The target is NblA, a small cyanobacterial protein involved in breaking down phycobilisomes, the cell's light-harvesting antennae.

Target sequence: MLIREIVQQALKTRYLTREAEDQLRQLLRSKYDSQDLQAFMNLQNAVMEGQVQQESRPFLDNLLILRDDKLSCI

The site is mostly helical, with a loop running from S30 to D33. It mixes hydrophobic residues such as L28, L37, F40 and M41 with polar and charged ones such as E21, R25, R29, Q44 and R57. The binder is a nanobody whose binding loops are CDR1, CDR2 and CDR3.

Starting nanobody: EVQLVESGGGVVQPGGSLRLSCAASGFSVSDDLLYWYRQAAGIERELIASITPRGAALYVDSVKGRFTISRDNSENTMYLQMNSLRAEDTGLYYCAATDLRAPDIFEKYWGQGTLVTVSS

Modelled complex:
């Protein structure tokens, strides 16, 4: 499955599953062309702007909060 | 301590060239997706180029053919070669990184920025 196909589906449904996110992680570490990179960048912008929701977002937010809170002492 | 530090900004005439550097410390960029963004006064920060761990590059249309993004993993550094500079290229240039091994592949680490001024 190509990066552009995963991205197209996520943009259409406005939802990125954990399975799709894991596939993207694998594909972004392998060989791909500039069309696939452009597709990923489009998805990245959509996620950052809140137009696509990650299934993993609640877990990621909770994990990051716990790490930051423990390291906030100076 | 994880840091990205940009350098190489300055004042240059239209048609001139600059080479920006982004050095990472406290982590390796070898598995990172790396980016250059720029921000002109009064405008939102915009992506201008990105490069994958394996060296595939993407450019926005306004910089295609003029800018070249590259990476040197042995120096833990990314570069932006900017040629044929125009007044509209003036702005604060930021590097950013996404660690593809990290839990969130959409989160970015940001540098502090380096100023590029193109004036006649």
């Amino acid at each position: 499955m190509l990066i552009r196909e995963i991205v197209q589906q996520a943009l259409k449904t406005r939802y990125l599953t954990r399975e799709a996110e894991d596939q993207l992680r694998q594909l972004l570490r392998s060989k791909y062309d500039s069309q696939d990179l452009q597709a990923f960048m489009n998805l990245q912008n959509a996620v950052m702007e809140g137009q696509v929701q990650q299934e993993s977002r609640p877990f990621l937010d909770n994990l990051l909060i716990l790490r930051d809170d423990k390291l906030s002492c100076i | 301590e994880v840091q990205l530090v940009e350098s190489g900004g300055g004042v240059v005439q239209p048609g001139g060239s600059l080479r920006l550097s982004c050095a990472a410390s406290g982590f390796s960029v070898s598995d990172d997706l790396l980016y250059w963004y720029r921000q002109a006064a009064g405008i939102e920060r915009e992506l201008i180029a990105s490069i994958t761990p394996r060296g595939a590059a993407l450019y926005v249309d306004s910089v295609k053919g003029r800018f070249t993004i590259s990476r040197d993993n042995s120096e833990n550094t990314m570069y932006l070669q900017m040629n044929s500079l125009r007044a509209e290229d003036t702005g604060l240039y930021y590097c950013a990184a996404t660690d593809l091994r990290a839990p969130d592949i959409f989160e970015k680490y940001w540098g502090q920025g380096t100023l590029v001024t193109v004036s006649s």

Residues are numbered sequentially along each chain, not by an antibody scheme. All structures here are computed rather than measured, as is every verdict on whether binding gains, loses or holds steady. Each step makes one or more replacements in the reference, the best design so far, and is compared with it.

Step 1. In CDR2, binder L58 lies against target L37, Q38 and M41. What does L58F do?

Result: Predicted affinity is about the same, and the reference stays. The phenylalanine touches target L37 and Q38 but not M41, and binder L100 loses a backbone hydrogen bond to target R25. The larger hydrophobic side chain seems to fit without adding anything.

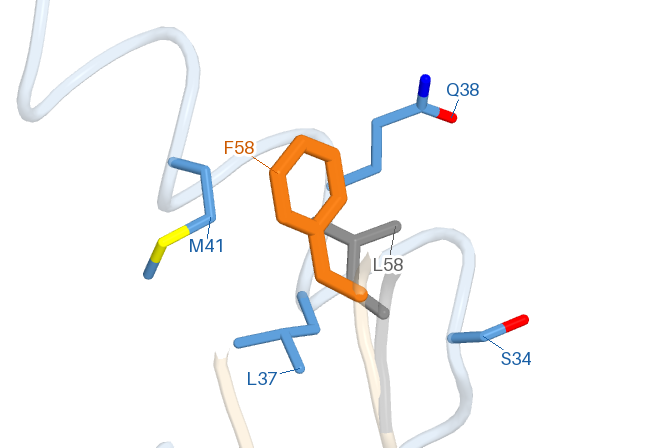
L58F near target S34, L37, Q38 and M41, with the old side chain gray, the new one orange and target residues blue. These views use one predicted model apiece and draw its polar contacts as dashes; the text follows the consensus of the predictions, so the two can differ.

Step 2. Binder D31, in CDR1, rests against target R29 and forms a salt bridge with it. How does the neutral replacement D31Q fare?

Result: The prediction is essentially unchanged, so D31 is kept. Glutamine makes no lasting contact with the target, which suggests that the salt bridge contributes little, as is common for charge pairs that compete with water.

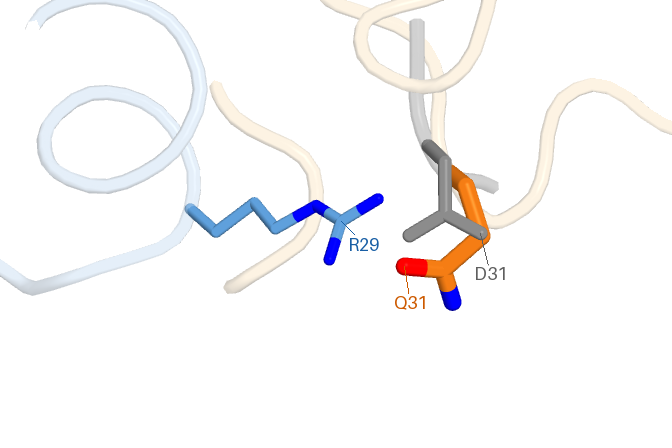
D31Q beside target R29.

Step 3. Binder K108, in CDR3, only grazes target Q44. What follows from reversing its charge with K108D?

Result: The variant comes out behind in the prediction and is set aside. The aspartate hydrogen-bonds to target Q44, binder E107 gains a salt bridge with target R57, and binder L33 reaches target Y32. However, binder P103 and D104 lose their contacts with target L63 and L60, respectively, which may outweigh those gains.

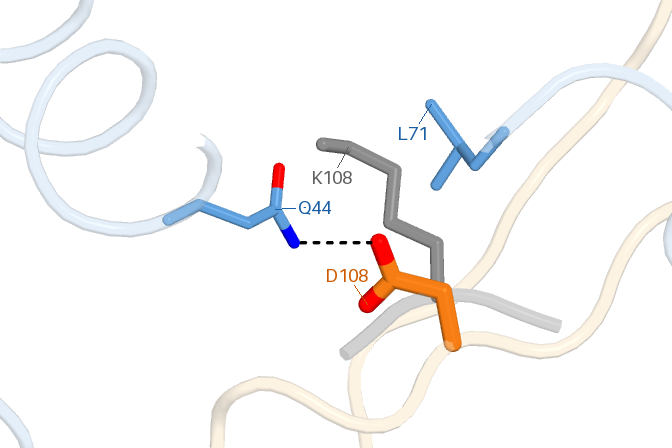
K108D near target Q44 and L71, with the old binder laid onto the new pose.

Step 4. In CDR2, binder T52 touches target Y32 and L37. What is the effect of T52N?

Result: Predicted affinity rises, and this design becomes the reference. Asparagine keeps the contact with target Y32, gives up L37, and hydrogen-bonds to the backbone of target L28 and S30. Its amide probably has the right reach for the main-chain groups left available where the helix gives way to the loop.

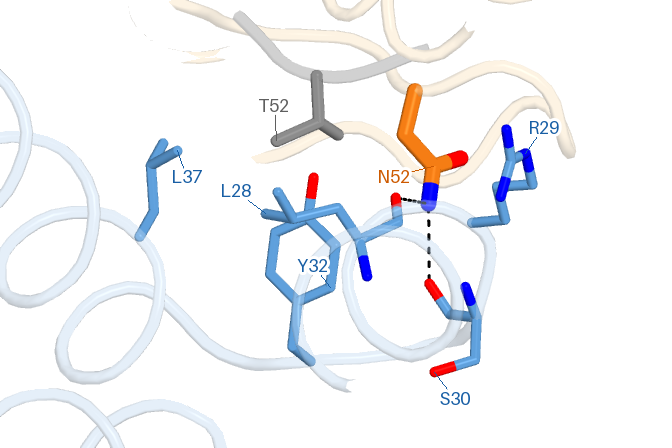
T52N among target L28, R29, S30, Y32 and L37.

Step 5. Binder N52 now bonds to the backbone of target L28 and S30 and leans on Y32. What happens when N52Q lengthens its side chain by one carbon?

Result: The replacement is predicted to diminish binding, so N52 stays. Glutamine touches and hydrogen-bonds to target Y32 but misses the backbone, while binder D31 and P53 no longer lie against target R29. The extra length appears to make the amide harder to seat here.

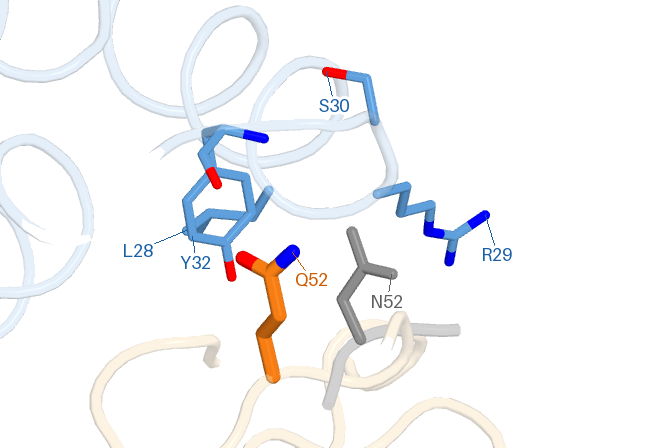
N52Q with target L28, R29, S30 and Y32.

Step 6. Binder D104, in CDR3, forms a salt bridge with target R57 and contacts L60. How does D104V compare?

Result: It is expected to reduce affinity and is not kept. Valine sits against target S56, R57 and L60 but cannot pair with a charge. The nanobody shifts, losing contacts that include the salt bridge from its D31 to target R29. The carboxylate at 104 probably helps hold the binder in position.

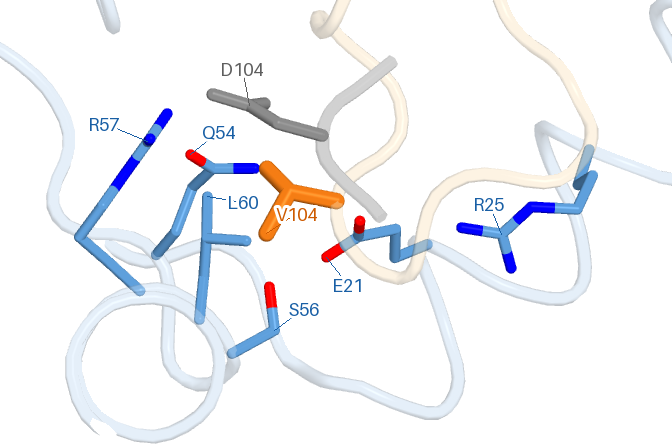
D104V near target Q54, S56, R57 and L60.

Step 7. In CDR1, binder Y35 lies against target M41. Does Y35R change the prediction?

Result: The two designs come out about level, and the reference stands. Arginine trades the M41 contact for a hydrogen bond to target Q44. Elsewhere, binder L33 gains target L37 and binder I105 loses target F40. These exchanges may roughly cancel.

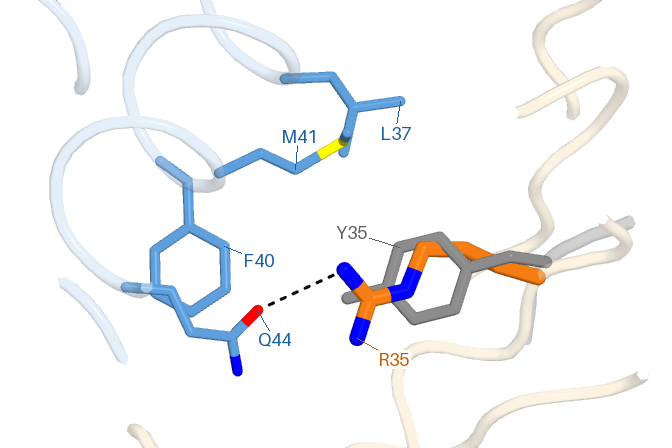
Y35R facing target L37, F40, M41 and Q44.

Step 8. Binder P103, in CDR3, touches target L63 and makes a backbone hydrogen bond to target R25. What does P103L bring?

Result: Predicted binding holds steady, and proline is retained. Leucine preserves the bond to target R25 and touches L60 in place of L63. A main-chain bond needs no particular side chain, and one hydrophobic contact seems to serve as well as the other.

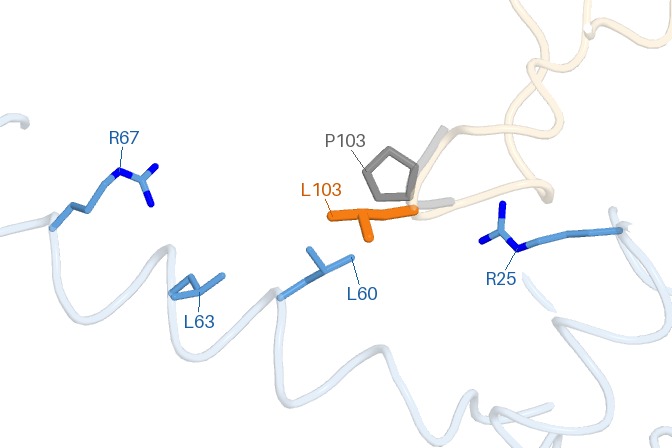
P103L with target R25, L60, L63 and R67.

Step 9. The amide of binder N52 engages the backbone of target L28 and S30, next to Y32. How does the hydrophobic replacement N52M do?

Result: Predicted affinity falls, leaving the reference as it is. Methionine nestles against target L28, Y32 and L37 without the backbone bonds, and binder L58 loses touch with target Y32 and D33. Nonpolar contact apparently does not make up for the lost hydrogen bonding.

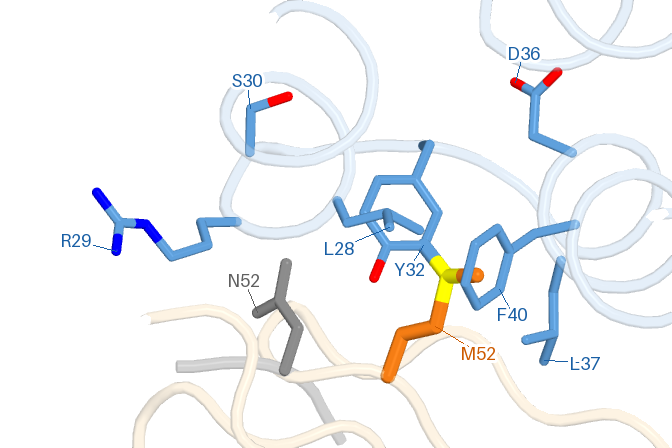
N52M among target L28, S30, Y32, L37 and F40.

Step 10. Binder I105, in CDR3, contacts target E21, R25 and F40 and has a backbone hydrogen bond to Q44, while binder N52 holds the backbone of target L28 and S30. What do N52Q and I105D do together?

Result: The pair comes out behind in the prediction and is dropped. This time glutamine keeps the backbone bonds. Aspartate gives up the isoleucine's contacts for a salt bridge with target R67. A charge plausibly suits the surface around target F40 poorly, but N52Q is unfavorable alone, so the cost of I105D cannot be separated out.

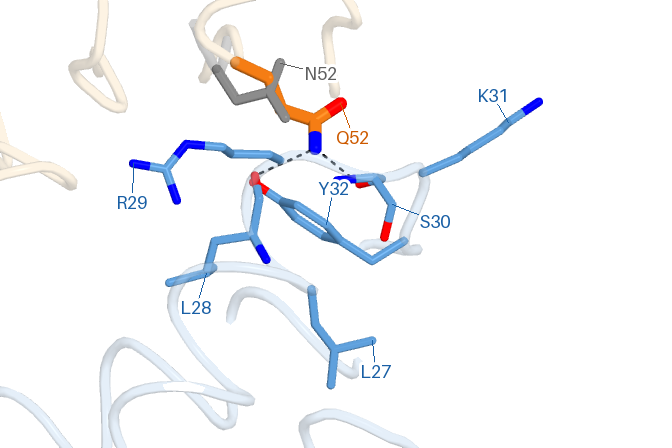
N52Q beside target L28, R29, S30, K31 and Y32.

Step 11. Binder D31 still pairs with target R29. What if D31Y puts an aromatic ring there?

Result: Expected affinity hardly moves, and D31 remains. Tyrosine finds no stable partner, binder L100 loses a backbone bond to target R29, and binder P103 leaves target L63. As with glutamine, the salt bridge looks dispensable.

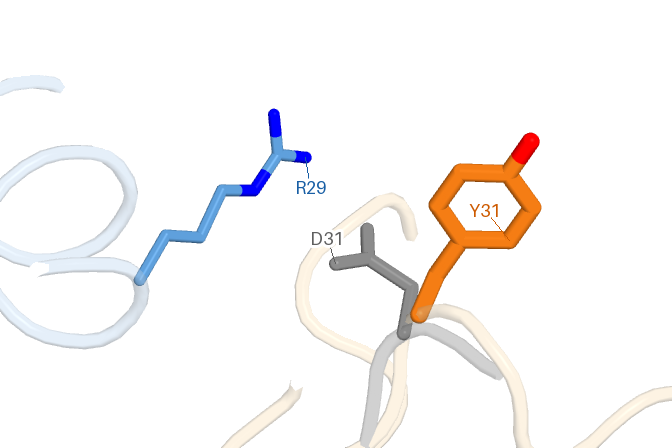
D31Y beside target R29.

Step 12. Binder N52 bonds to the backbone of target L28 and S30, and binder I105 meets target E21, R25, F40 and Q44. How does N52T combined with I105V fare?

Result: The combination is predicted to diminish binding, and neither replacement is kept. Threonine retains only target Y32. Valine keeps target E21, R25 and F40 but not the backbone bond to Q44, and binder L100 loses its backbone bonds to target R25 and R29. Undoing step 4 could explain the decline, so the effect of valine is uncertain.

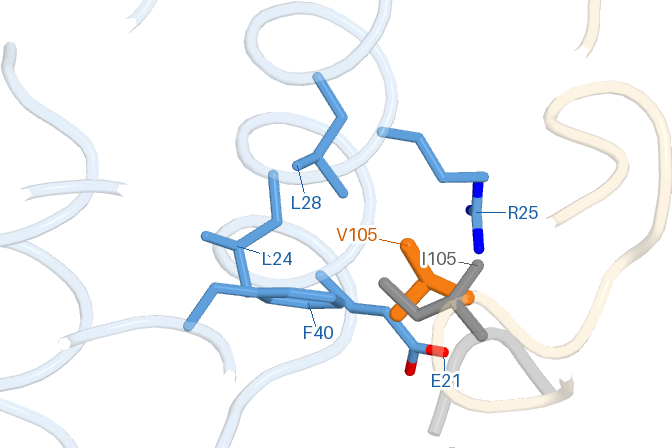
I105V with target E21, L24, R25, L28 and F40.

Step 13. The ring of binder Y35 rests on target M41. What is the outcome of Y35A?

Result: Predicted affinity falls, so tyrosine stays. Alanine has no persistent target contact, and target R29 loses its contact with binder P53 and its backbone bond with binder L100. Since arginine is tolerated, position 35 seems to need a side chain long enough to reach the helix, though not necessarily a ring.

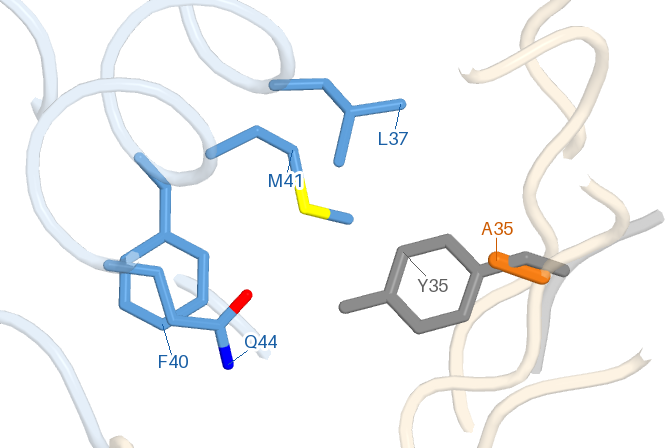
Y35A facing target L37, F40, M41 and Q44.

Step 14. Binder R101, in CDR3, makes only glancing contact with target R25 and R29. What does R101S do?

Result: It is expected to enhance affinity and is carried into the reference. Serine also just brushes those arginines, while binder framework residue L47 gains contact with target L37. The likely benefit is relief of repulsion, since a positive charge is removed from beside a positive patch.

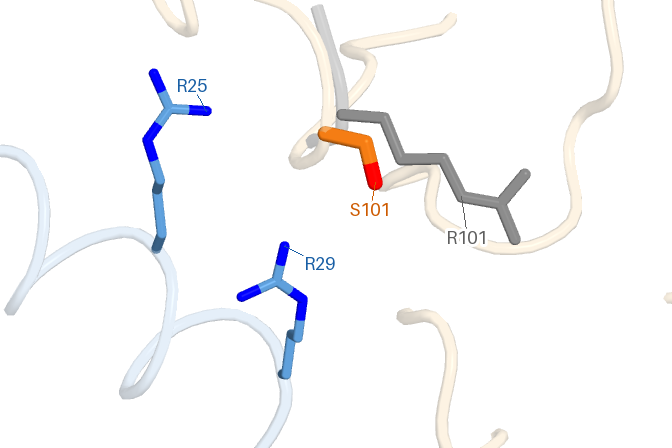
R101S near target R25 and R29.

Step 15. Binder L33, in CDR1, touches target F40, whereas binder G55, in CDR2, has no regular contact with the target. What comes of L33I with G55D?

Result: This design comes out ahead in the prediction and becomes the reference. Isoleucine reaches target L28 as well as F40, and binder T98 also meets F40, although binder L47 loses target L37. The aspartate makes no sustained contact. A snugger hydrophobic fit may be responsible, as may longer-range attraction to the target's basic residues, but neither replacement is tested alone.

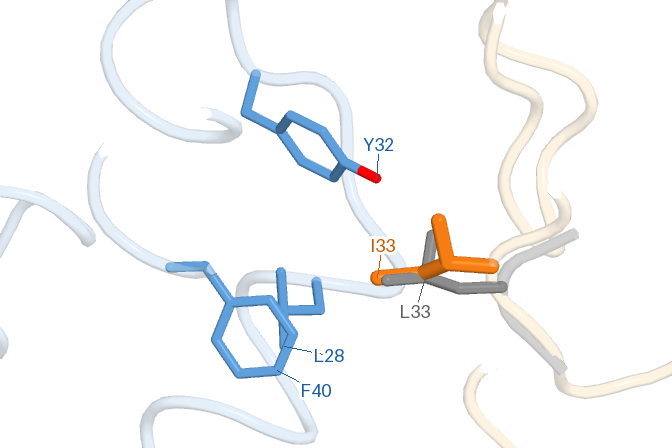
L33I with target L28, Y32 and F40.

Step 16. Binder F106, in CDR3, sits among target L16, E21, F40, L43, Q44, V47 and Q54, and binder N52 bonds to the backbone of target L28 and S30. How does N52V with F106S compare?

Result: Computed affinity drops, and the reference is unchanged. Serine touches target V47 and hydrogen-bonds to Q54, leaving the ring's other contacts unmade. Valine lies against target R29, S30 and Y32 but has no polar group for the backbone. Either loss could matter, and their shares are unknown.

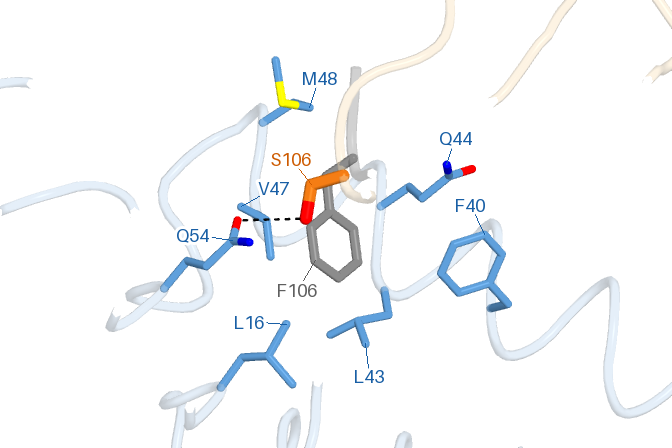
F106S among target L16, F40, L43, Q44, V47 and Q54.

Step 17. In CDR2, binder S50 lightly brushes target L37. What happens with the longer side chain of S50M?

Result: Predicted affinity falls sharply, and serine is kept. Methionine does press against target L37, but binder I33 and T98 lose target F40, and binder Y35 loses target M41. The added bulk probably wedges these residues away from the helix.

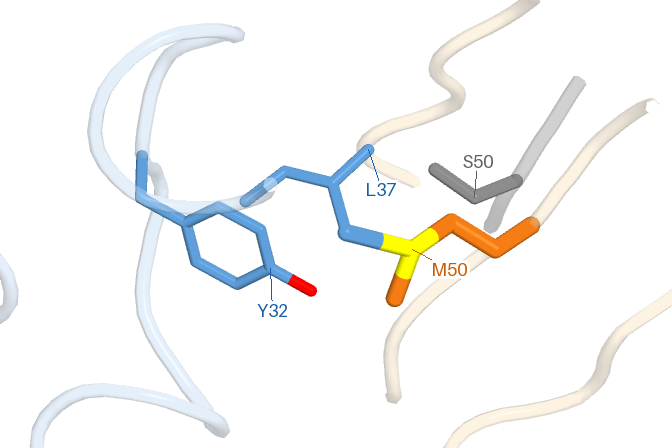
S50M beside target Y32 and L37.

Step 18. In CDR3, binder L100 lies against target L28 and R29 and makes backbone hydrogen bonds to R25 and R29, while binder S101 skims those arginines. What do L100D and S101T yield?

Result: Together they are expected to reduce affinity, and they are not adopted. Aspartate scarcely reaches target R29, and threonine has no consistent contact. The nanobody shifts, separating its D31 from target R29 and its I33 from target L28. Leucine's nonpolar bulk may matter more here than a complementary charge, though S101T could contribute.

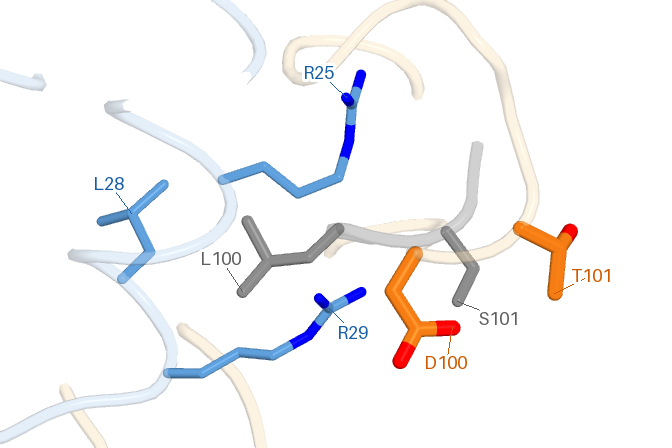
L100D and S101T near target R25, L28 and R29.

Step 19. Binder L58 now contacts target Y32, D33 and L37, and binder N52 keeps its bonds to the backbone of target L28 and S30. What is the effect of N52T with L58H?

Result: The variant comes out far behind in the prediction and is discarded. Threonine bonds to the backbone of target R29 instead, histidine touches target S34 and L37 but not Y32 or D33, and binder I105 loses target F40. Losing asparagine probably explains part of the fall. The more polar histidine may add to it, but is not tested alone.

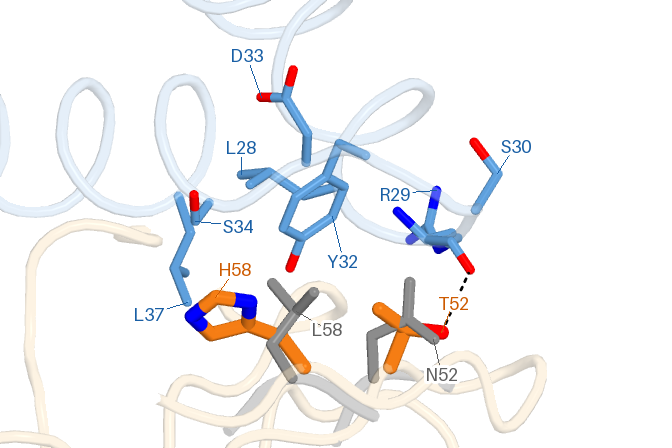
N52T and L58H with target L28, R29, S30, Y32, D33, S34 and L37.

The best design overall is the reference from step 15, carrying L33I, T52N, G55D and R101S. It comes out far ahead of the starting nanobody in the prediction, and its interface is modelled with confidence.

Final nanobody: EVQLVESGGGVVQPGGSLRLSCAASGFSVSDDILYWYRQAAGIERELIASINPRDAALYVDSVKGRFTISRDNSENTMYLQMNSLRAEDTGLYYCAATDLSAPDIFEKYWGQGTLVTVSS

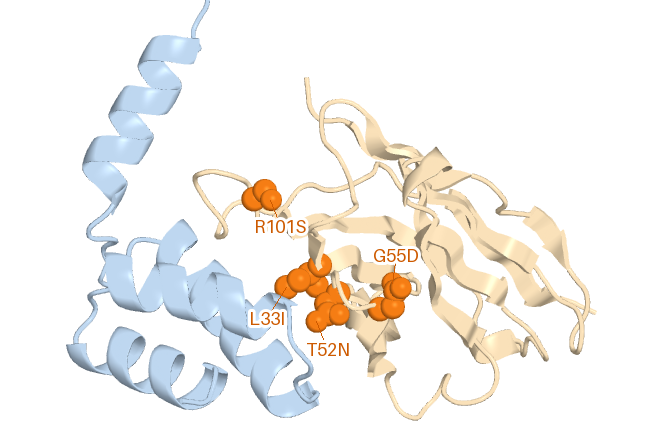
The final complex, with the target pale blue, the binder pale orange and side chains that differ from the start as orange spheres.

Against this target, the predictions favor a hydrophobic center flanked by well-placed polar groups. The clearest preference is for asparagine at binder position 52, whose short amide meets the backbone of target L28 and S30 and outperforms threonine, glutamine and methionine. Aspartate is preferred to valine at 104, opposite target R57. In the best model, binder I33, L100, I105 and F106 cover the surface around target L28, F40 and V47, which argues for hydrophobic side chains there, although each is changed only alongside another replacement. Binder position 35 appears to need reach, position 50 a small side chain, and position 101 a small neutral one.

Binder positions 31 and 103 tolerate the replacements tried, and 58 accepts phenylalanine. The predictions advise against positive charge at 101 beside target R25 and R29, bulk at 50, alanine at 35, aspartate at 108 and, less certainly, polar replacements for the hydrophobic residues of CDR3. They favor a new contact only when it is worth more than the contacts it displaces.